The binder covers a largely acidic stretch of loops, with the edges of a neighbouring helix and strands, on an SMI1/KNR4 family protein from Alcanivorax. It is a 76-residue minibinder that lays two helices against this surface. All structures and binding effects described here are predicted by computation, and none has been measured.

Target sequence: MDDLIDLLRERHQGALVALELPDEDRLVEIEEQLLISLPGEYKEFLLTTGDIICGSLEPATVTDDYAHNFLPELAAQAWSQGMPRSLIPVCQAEEGVYAIGQDGQIVFWVPGEGVNEDEDWSSIWQWAREVWLES

Starting binder sequence: QSELERKKRSLIEQLIQLLEKKVQQYIRMYKSFEKRQKNNDDNEEAIQSYKQFLIYQLIRYIFYLLRILVKIEKMQ

In silico complex, binder last:
Amino acid sequence: MDDLIDLLRERHQGALVALELPDEDRLVEIEEQLLISLPGEYKEFLLTTGDIICGSLEPATVTDDYAHNFLPELAAQAWSQGMPRSLIPVCQAEEGVYAIGQDGQIVFWVPGEGVNEDEDWSSIWQWAREVWLES
Amino acid sequence: QSELERKKRSLIEQLIQLLEKKVQQYIRMYKSFEKRQKNNDDNEEAIQSYKQFLIYQLIRYIFYLLRILVKIEKMQ
Repeated sequence: MDDLIDLLRERHQGALVALELPDEDRLVEIEEQLLISLPGEYKEFLLTTGDIICGSLEPATVTDDYAHNFLPELAAQAWSQGMPRSLIPVCQAEEGVYAIGQDGQIVFWVPGEGVNEDEDWSSIWQWAREVWLES
Repeated sequence: QSELERKKRSLIEQLIQLLEKKVQQYIRMYKSFEKRQKNNDDNEEAIQSYKQFLIYQLIRYIFYLLRILVKIEKMQ
């Protein structure tokens, strides 16, 4: 975990963009908007990496209400398209949404098709190492 | 001063490239979703809802880039 965060920060590309880390009060506000609790590992991910810009993927943000990747907006859209309410978006991609389940597992959900059974990750940290860092 | 103006121009060119890339990304996302819908359910309401979502997201991205543009123009 600590070496992954170091690698992400080494690759940080925030020259034109400045994101901020949320605090725990902000996460409570986000949970109120979502009407579902964030899994503990997702909270830790947001609290420690939420200001990092890395690669071509743009994980959901919770500190810029007007961002195109603002988490409540991504969630509302994915849920309206049939994503189960128990899944919460982590990162919008071109063909689908990386989403976290209540047990901390990451899946890839494709609008119009459902969860892709060939892809999963046991944690958001595994997803960040294998997908986000390499994007 | 001349160096500052070159830097501002370079940054503005980067913003244009970011916008062009995002537009193309959203076009690909829309076409991919439209194709999947027509092959499966052909749900026109779902296609239009997704199109509206992508247009809304692009507008938010444009406003984000405009905030950056203002910062560039104010550079000393």

Round 1 makes the binder replacements p.Tyr26Phe, p.Arg28Gln and p.Met29Leu, and predicted binding is sharply down. Originally, Arg28 forms a salt bridge with target Glu94, Met29 rests against target Gln92 and Glu94, and Tyr26 grazes target His68. The variant cannot be placed reliably, so lost charge pairing is only a possible cause. The starting design remains the current lead.

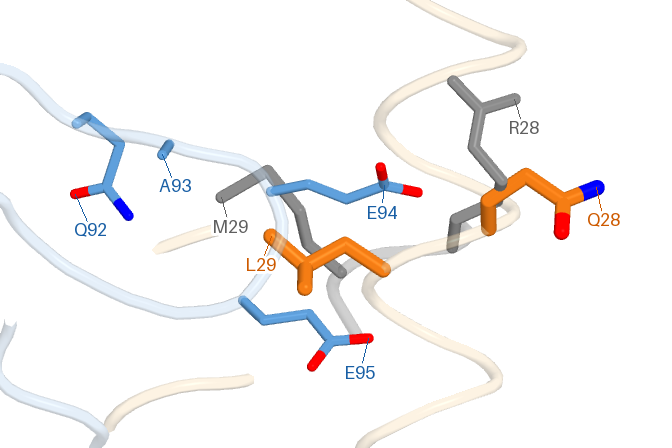
Replacements p.Met29Leu and p.Arg28Gln near target Gln92 and Glu94, with old side chains gray, new ones orange and target residues blue. The close-ups each come from a single predicted structure, whose polar contacts are dashed; the text counts only contacts that most of the models share.

After p.Arg28His and p.Phe33Met in round 2, the binder is expected to roughly match the current lead in affinity. His28 hydrogen-bonds to target Glu94 in place of the salt bridge, and position 33 shifts from target Pro111 to Glu95. Binder Arg36 gains a salt bridge with target Glu113, perhaps offsetting packing lost elsewhere. Neither replacement is kept.

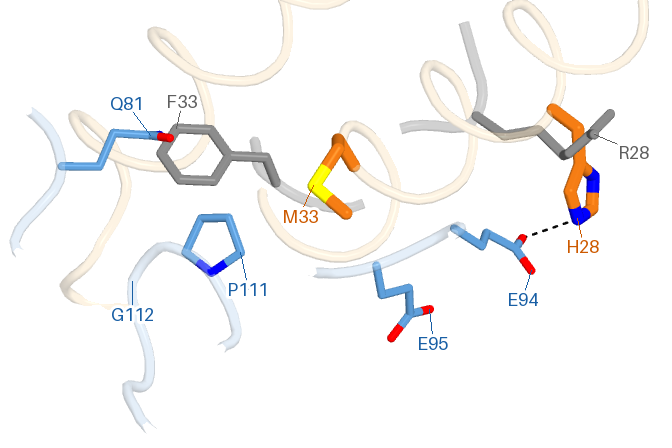
Replacements p.Phe33Met and p.Arg28His near target Glu94, Glu95 and Pro111.

The round 3 variant, p.Tyr56Lys with p.Ile68Met, is predicted to bind more tightly than the current lead. Tyr56 only brushes target Glu73, whereas the positively charged Lys56 forms a salt bridge with it. Position 68 moves its hydrophobic contact from target Leu16 to Val17. Either change could account for the gain, and both are carried forward.

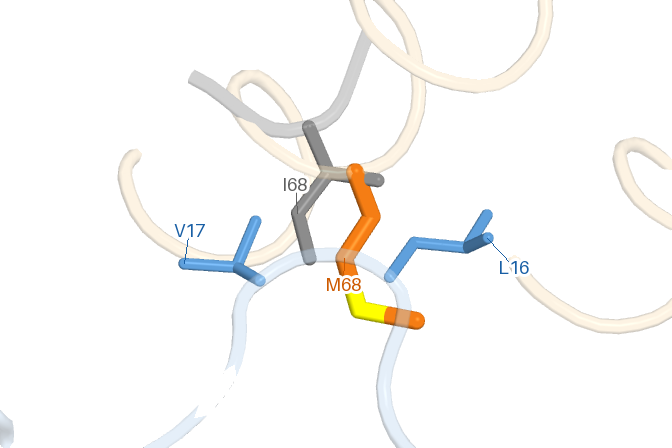
Replacement p.Ile68Met beside target Leu16 and Val17.

For p.Gln37Met and p.Tyr64Glu in round 4, computed binding is up. Tyr64 lies against target Val17, while Glu64 meets target Ala67 and His68, hydrogen-bonding to both the backbone and side chain of the histidine. Binder Arg60 also comes to lie against target Glu73. Position 37 skims target Gly112 before and after, making Glu64 the likelier contributor, though it is not tested alone. Both replacements join the current lead.

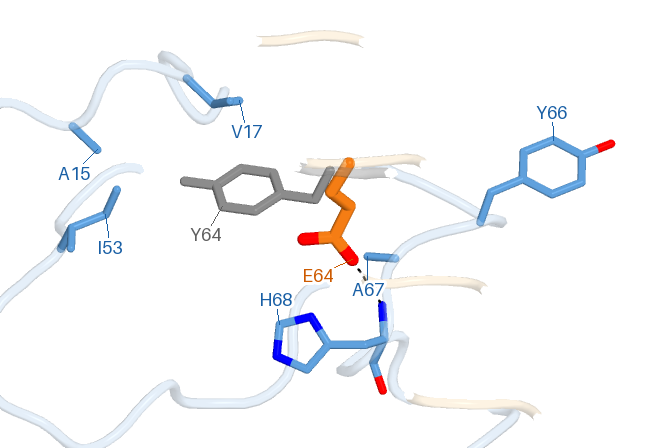
Replacement p.Tyr64Glu with target Val17, Ala67 and His68.

After p.Gln25Lys and p.Arg60Trp in round 5, the binder is expected to lose affinity. In the current lead, Arg60 hydrogen-bonds to the backbone of target Asp65, Tyr66 and Ala67 and pairs with target Glu73. Tryptophan preserves much of the packing but none of these polar links, which plausibly explains the loss. Position 25 touches target Glu94 either way.

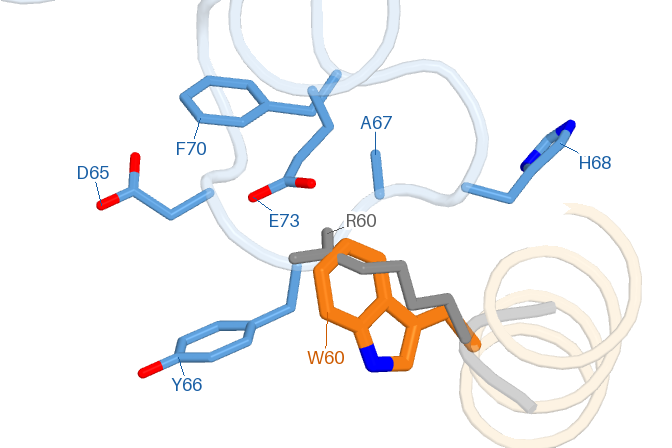
Replacement p.Arg60Trp against target Asp65 to His68 and Glu73.

The round 6 variant, p.Arg60His with p.Tyr61Leu, is predicted to bind less tightly than the current lead. The shorter His60 keeps the backbone bond to target Tyr66 but loses those to Asp65 and Ala67, along with the Glu73 salt bridge. Leu61 contacts target His68 as the tyrosine does, so suspicion falls mainly on position 60.

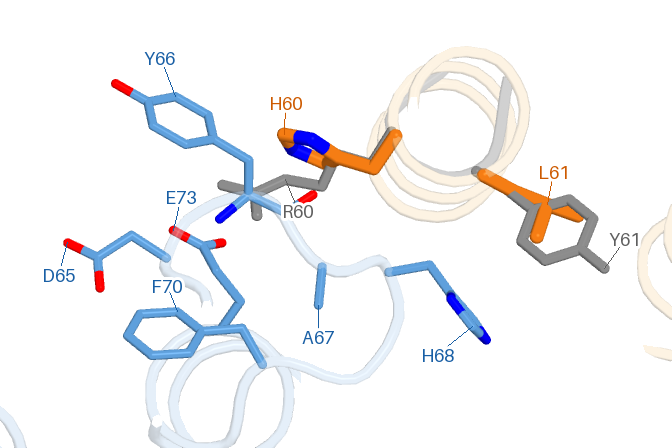
Replacements p.Arg60His and p.Tyr61Leu near target Tyr66, His68 and Glu73.

For p.Phe33Trp and p.Arg36Gln in round 7, modelled binding is far down. In the current lead, Phe33 sits on target Pro111, and Arg36 bonds to that proline's backbone and lies along target Glu113. No dependable pose emerges for the variant, although added bulk or lost charge could disturb this patch.

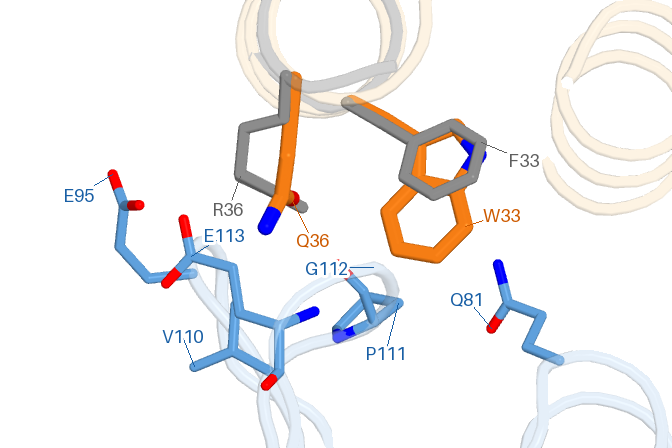
Replacements p.Arg36Gln and p.Phe33Trp, overlaid on the earlier pose near target Pro111 and Glu113.

After p.Met29Leu and p.Lys56Arg in round 8, a large loss of affinity is predicted. Leu29 retains target Glu94 but lets go of Gln92, and binder Gln25 no longer touches Glu94. Arg56 finds no stable partner where lysine pairs with target Glu73, suggesting that charge alone does not secure this salt bridge.

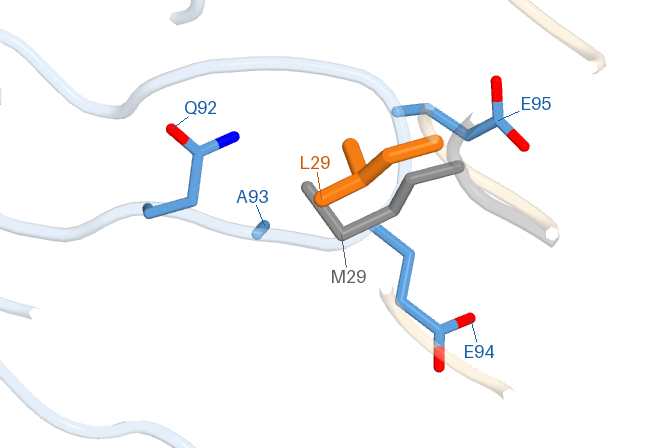
Replacement p.Met29Leu beside target Gln92 and Glu94.

The round 9 variant, carrying p.Ile27Gln, p.Asn40Lys and p.Tyr50Phe, is expected to bind more tightly than the current lead. In the binder's loop, Asn40 has no lasting target contact, but the longer Lys40 reaches target Gly112 and hydrogen-bonds to its backbone. Position 50 loosens its contact with target Gln81, and position 27 stays off the interface. The new loop contact is a plausible but unisolated cause, and all three replacements are carried forward.

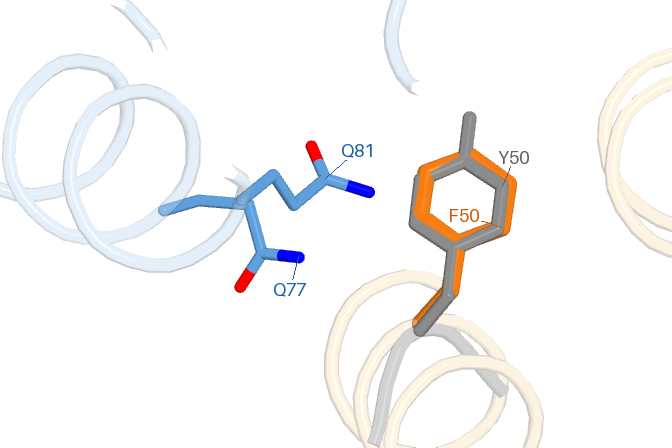
Replacement p.Tyr50Phe near target Gln77 and Gln81.

For p.Phe33His, p.Arg36Leu and p.Ala46Gln in round 10, predicted binding is steeply down. In the current lead, Phe33 and Arg36 hold the target's Pro111 region, with Arg36 now also paired with target Glu95. The variant sits differently, placing His33 on target Ser80 and Leu36 on target Gln81. Position 46 has no steady partner in either design.

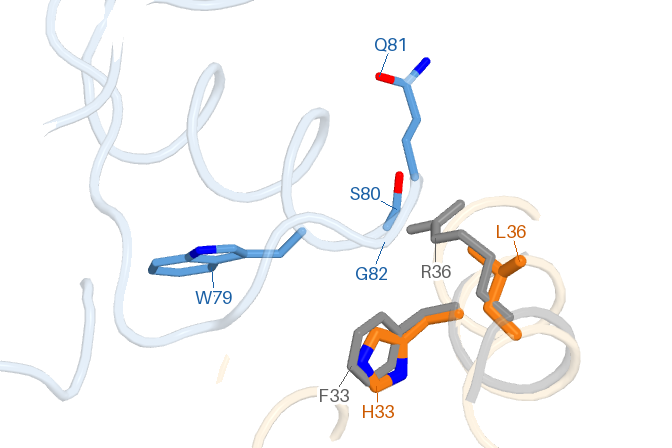
Replacements p.Arg36Leu and p.Phe33His near target Ser80 and Gln81, with the old binder overlaid on the new pose.

After p.Gln25Lys, p.Phe33Asn and p.Arg60Asn in round 11, computed affinity falls below that of the current lead. Asn60 bonds to the backbone of target Tyr66 alone and misses Glu73, Asn33 scarcely reaches target Pro111, and position 25 stays on target Glu94. New packing by binder Phe50 and Phe53 on the target helix apparently fails to compensate.

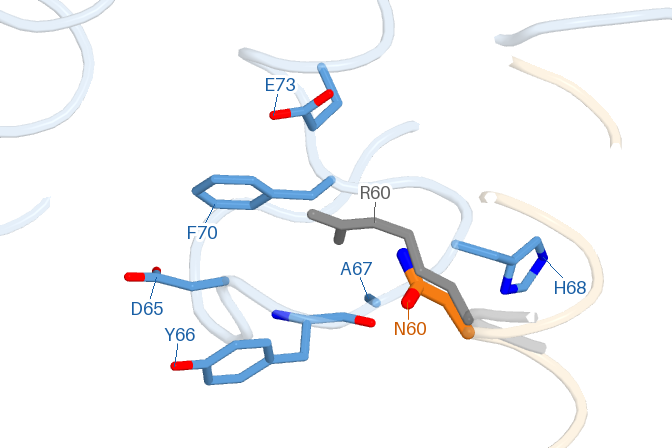
Replacement p.Arg60Asn with target Tyr66, His68 and Glu73.

The round 12 variant, p.Phe33His with p.Arg36Leu, is predicted to bind far less tightly than the current lead. Both positions again leave target Pro111 for Ser80 and Gln81 in an altered pose. The pair thus suffices for the loss without p.Ala46Gln, though their separate shares remain unknown.

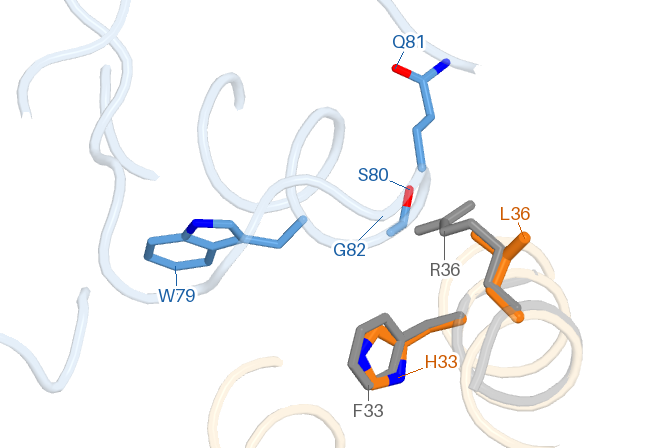
Replacements p.Arg36Leu and p.Phe33His beside target Trp79 to Gly82, with the old binder superimposed on the new pose.

For p.Arg28Lys and p.Lys40Glu in round 13, modelled binding is greatly reduced. The pose changes, position 28 loses its salt bridge with target Glu94, and position 40 loses its hold on target Gly112. Glutamate cannot donate lysine's hydrogen bond and may be repelled by nearby acidic groups, but either replacement could drive the shift.

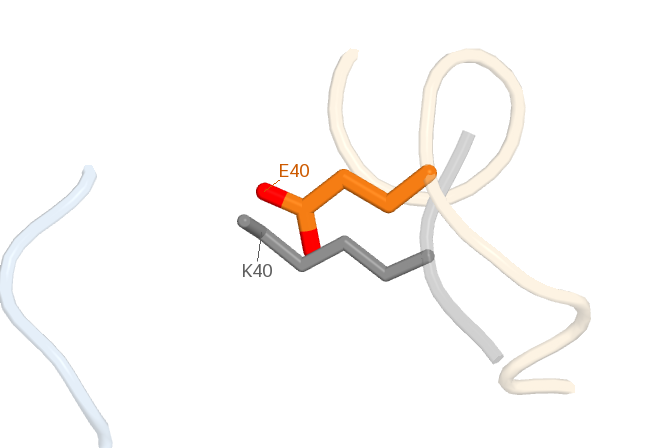
Replacement p.Lys40Glu, with the old binder overlaid on the new pose and no target residue near enough to draw.

After p.Ser32Ala, p.Arg60Lys and p.Arg67Lys in round 14, a large drop in affinity is expected. In the current lead, Ser32 hydrogen-bonds to target Glu95, Arg67 pairs with target Asp64, and Arg60 grips the adjoining target backbone. The variant has no trustworthy placement. Since charge is conserved, the loss may reflect arginine's broader hydrogen-bonding group, the missing serine hydroxyl, or both.

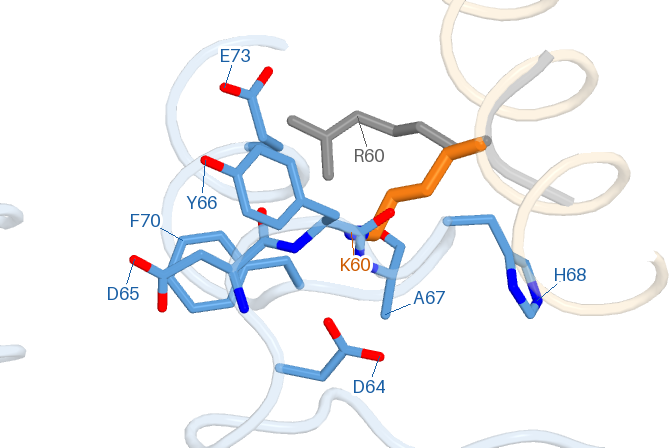
Replacement p.Arg60Lys, overlaid on the earlier pose near target Asp64 to His68 and Glu73.

The round 15 variant, p.Arg28Gln with p.Gln57Arg, is predicted to bind much more weakly than the current lead. It replaces the arginine that pairs with target Glu94 and the glutamine that bonds to the backbone of target His68. Lost charge pairing or crowding by Arg57 might be responsible, but the pose is too uncertain to tell.

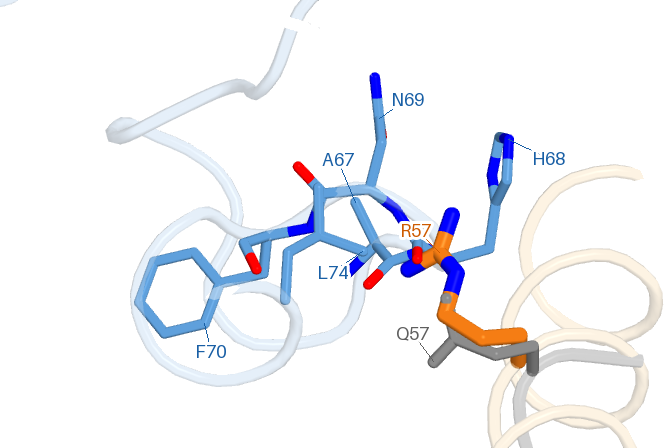
Replacement p.Gln57Arg, overlaid on the earlier pose near target His68, Asn69 and Phe70.

For p.Phe33Leu and p.Glu64Arg in round 16, computed binding is far down. Phe33 otherwise covers target Pro111, and Glu64 hydrogen-bonds to target His68. A longer side chain of opposite charge seems ill suited to the histidine site, although no reliable pose is available to check this.

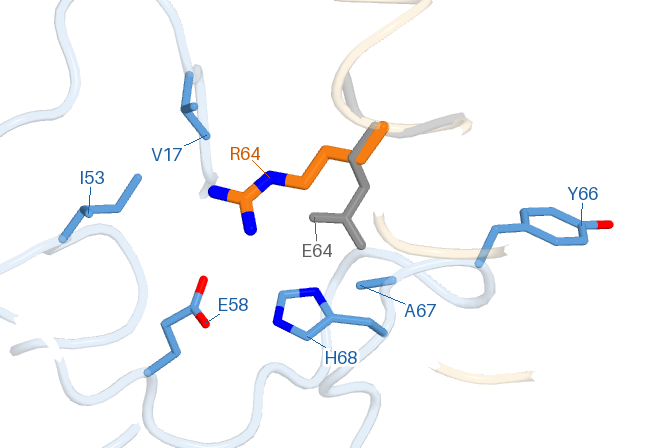
Replacement p.Glu64Arg, overlaid on the earlier pose near target Val17, Ala67 and His68.

After p.Lys22Gln, p.Ser49Asn and p.Arg60Leu in round 17, the binder is expected to lose much of its affinity. Lys22 and Arg60 supply salt bridges to target Glu58 and Glu73, respectively, while Ser49 only grazes target Gln77. The variant cannot be positioned with confidence, possibly because two positive charges are removed opposite an acidic surface.

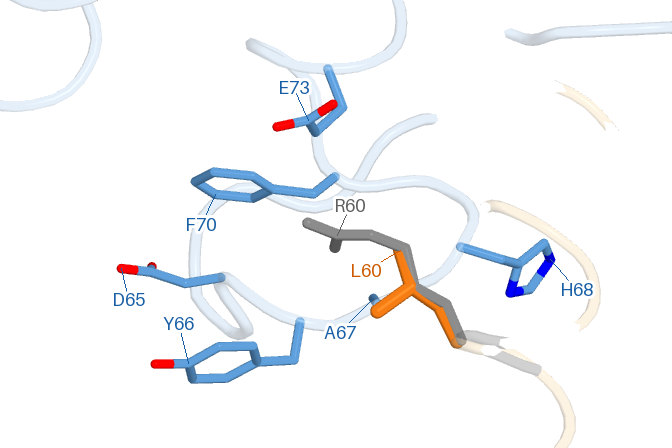
Replacement p.Arg60Leu, overlaid on the earlier pose near target Asp65 to His68 and Glu73.

The best design overall is the round 9 lead, which has a confidently modelled interface and is predicted to bind far better than the start. It carries p.Ile27Gln, p.Gln37Met, p.Asn40Lys, p.Tyr50Phe, p.Tyr56Lys, p.Tyr64Glu and p.Ile68Met.

Final binder sequence: QSELERKKRSLIEQLIQLLEKKVQQYQRMYKSFEKRMKNKDDNEEAIQSFKQFLIKQLIRYIFELLRMLVKIEKMQ

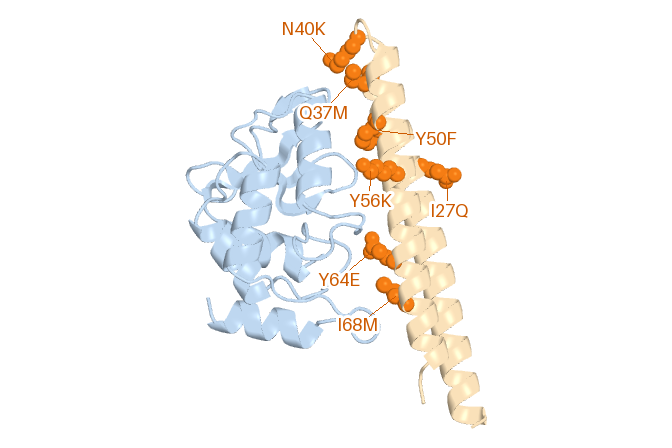
The whole final complex, with the target pale blue, the binder pale orange and side chains that differ from the start as orange spheres.

The predictions favor a binder that meets this target's acidic side chains and exposed loop backbone with long, positively charged residues. On the second helix, they favor Arg60 against target Asp65 to Ala67, Lys56 at target Glu73 and Arg67 at target Asp64, with Gln57 and the acidic Glu64 hydrogen-bonding to target His68. On the first helix and loop, they favor Lys22, Arg28 and Arg36 facing target Glu58, Glu94 and Glu95, and Lys40 reaching target Gly112. Nonpolar contacts complete the interface, including Met29 on target Gln92, Phe33 on target Pro111 and Met68 on target Val17, and binder His28 with Met33 appears tolerated.

Because replacements come in groups, these preferences are inferences. The predictions argue most consistently against replacing binder Arg60, and also against changing Phe33 and Arg36 together, reversing the charge at binder position 40 or 64, and treating lysine and arginine as interchangeable.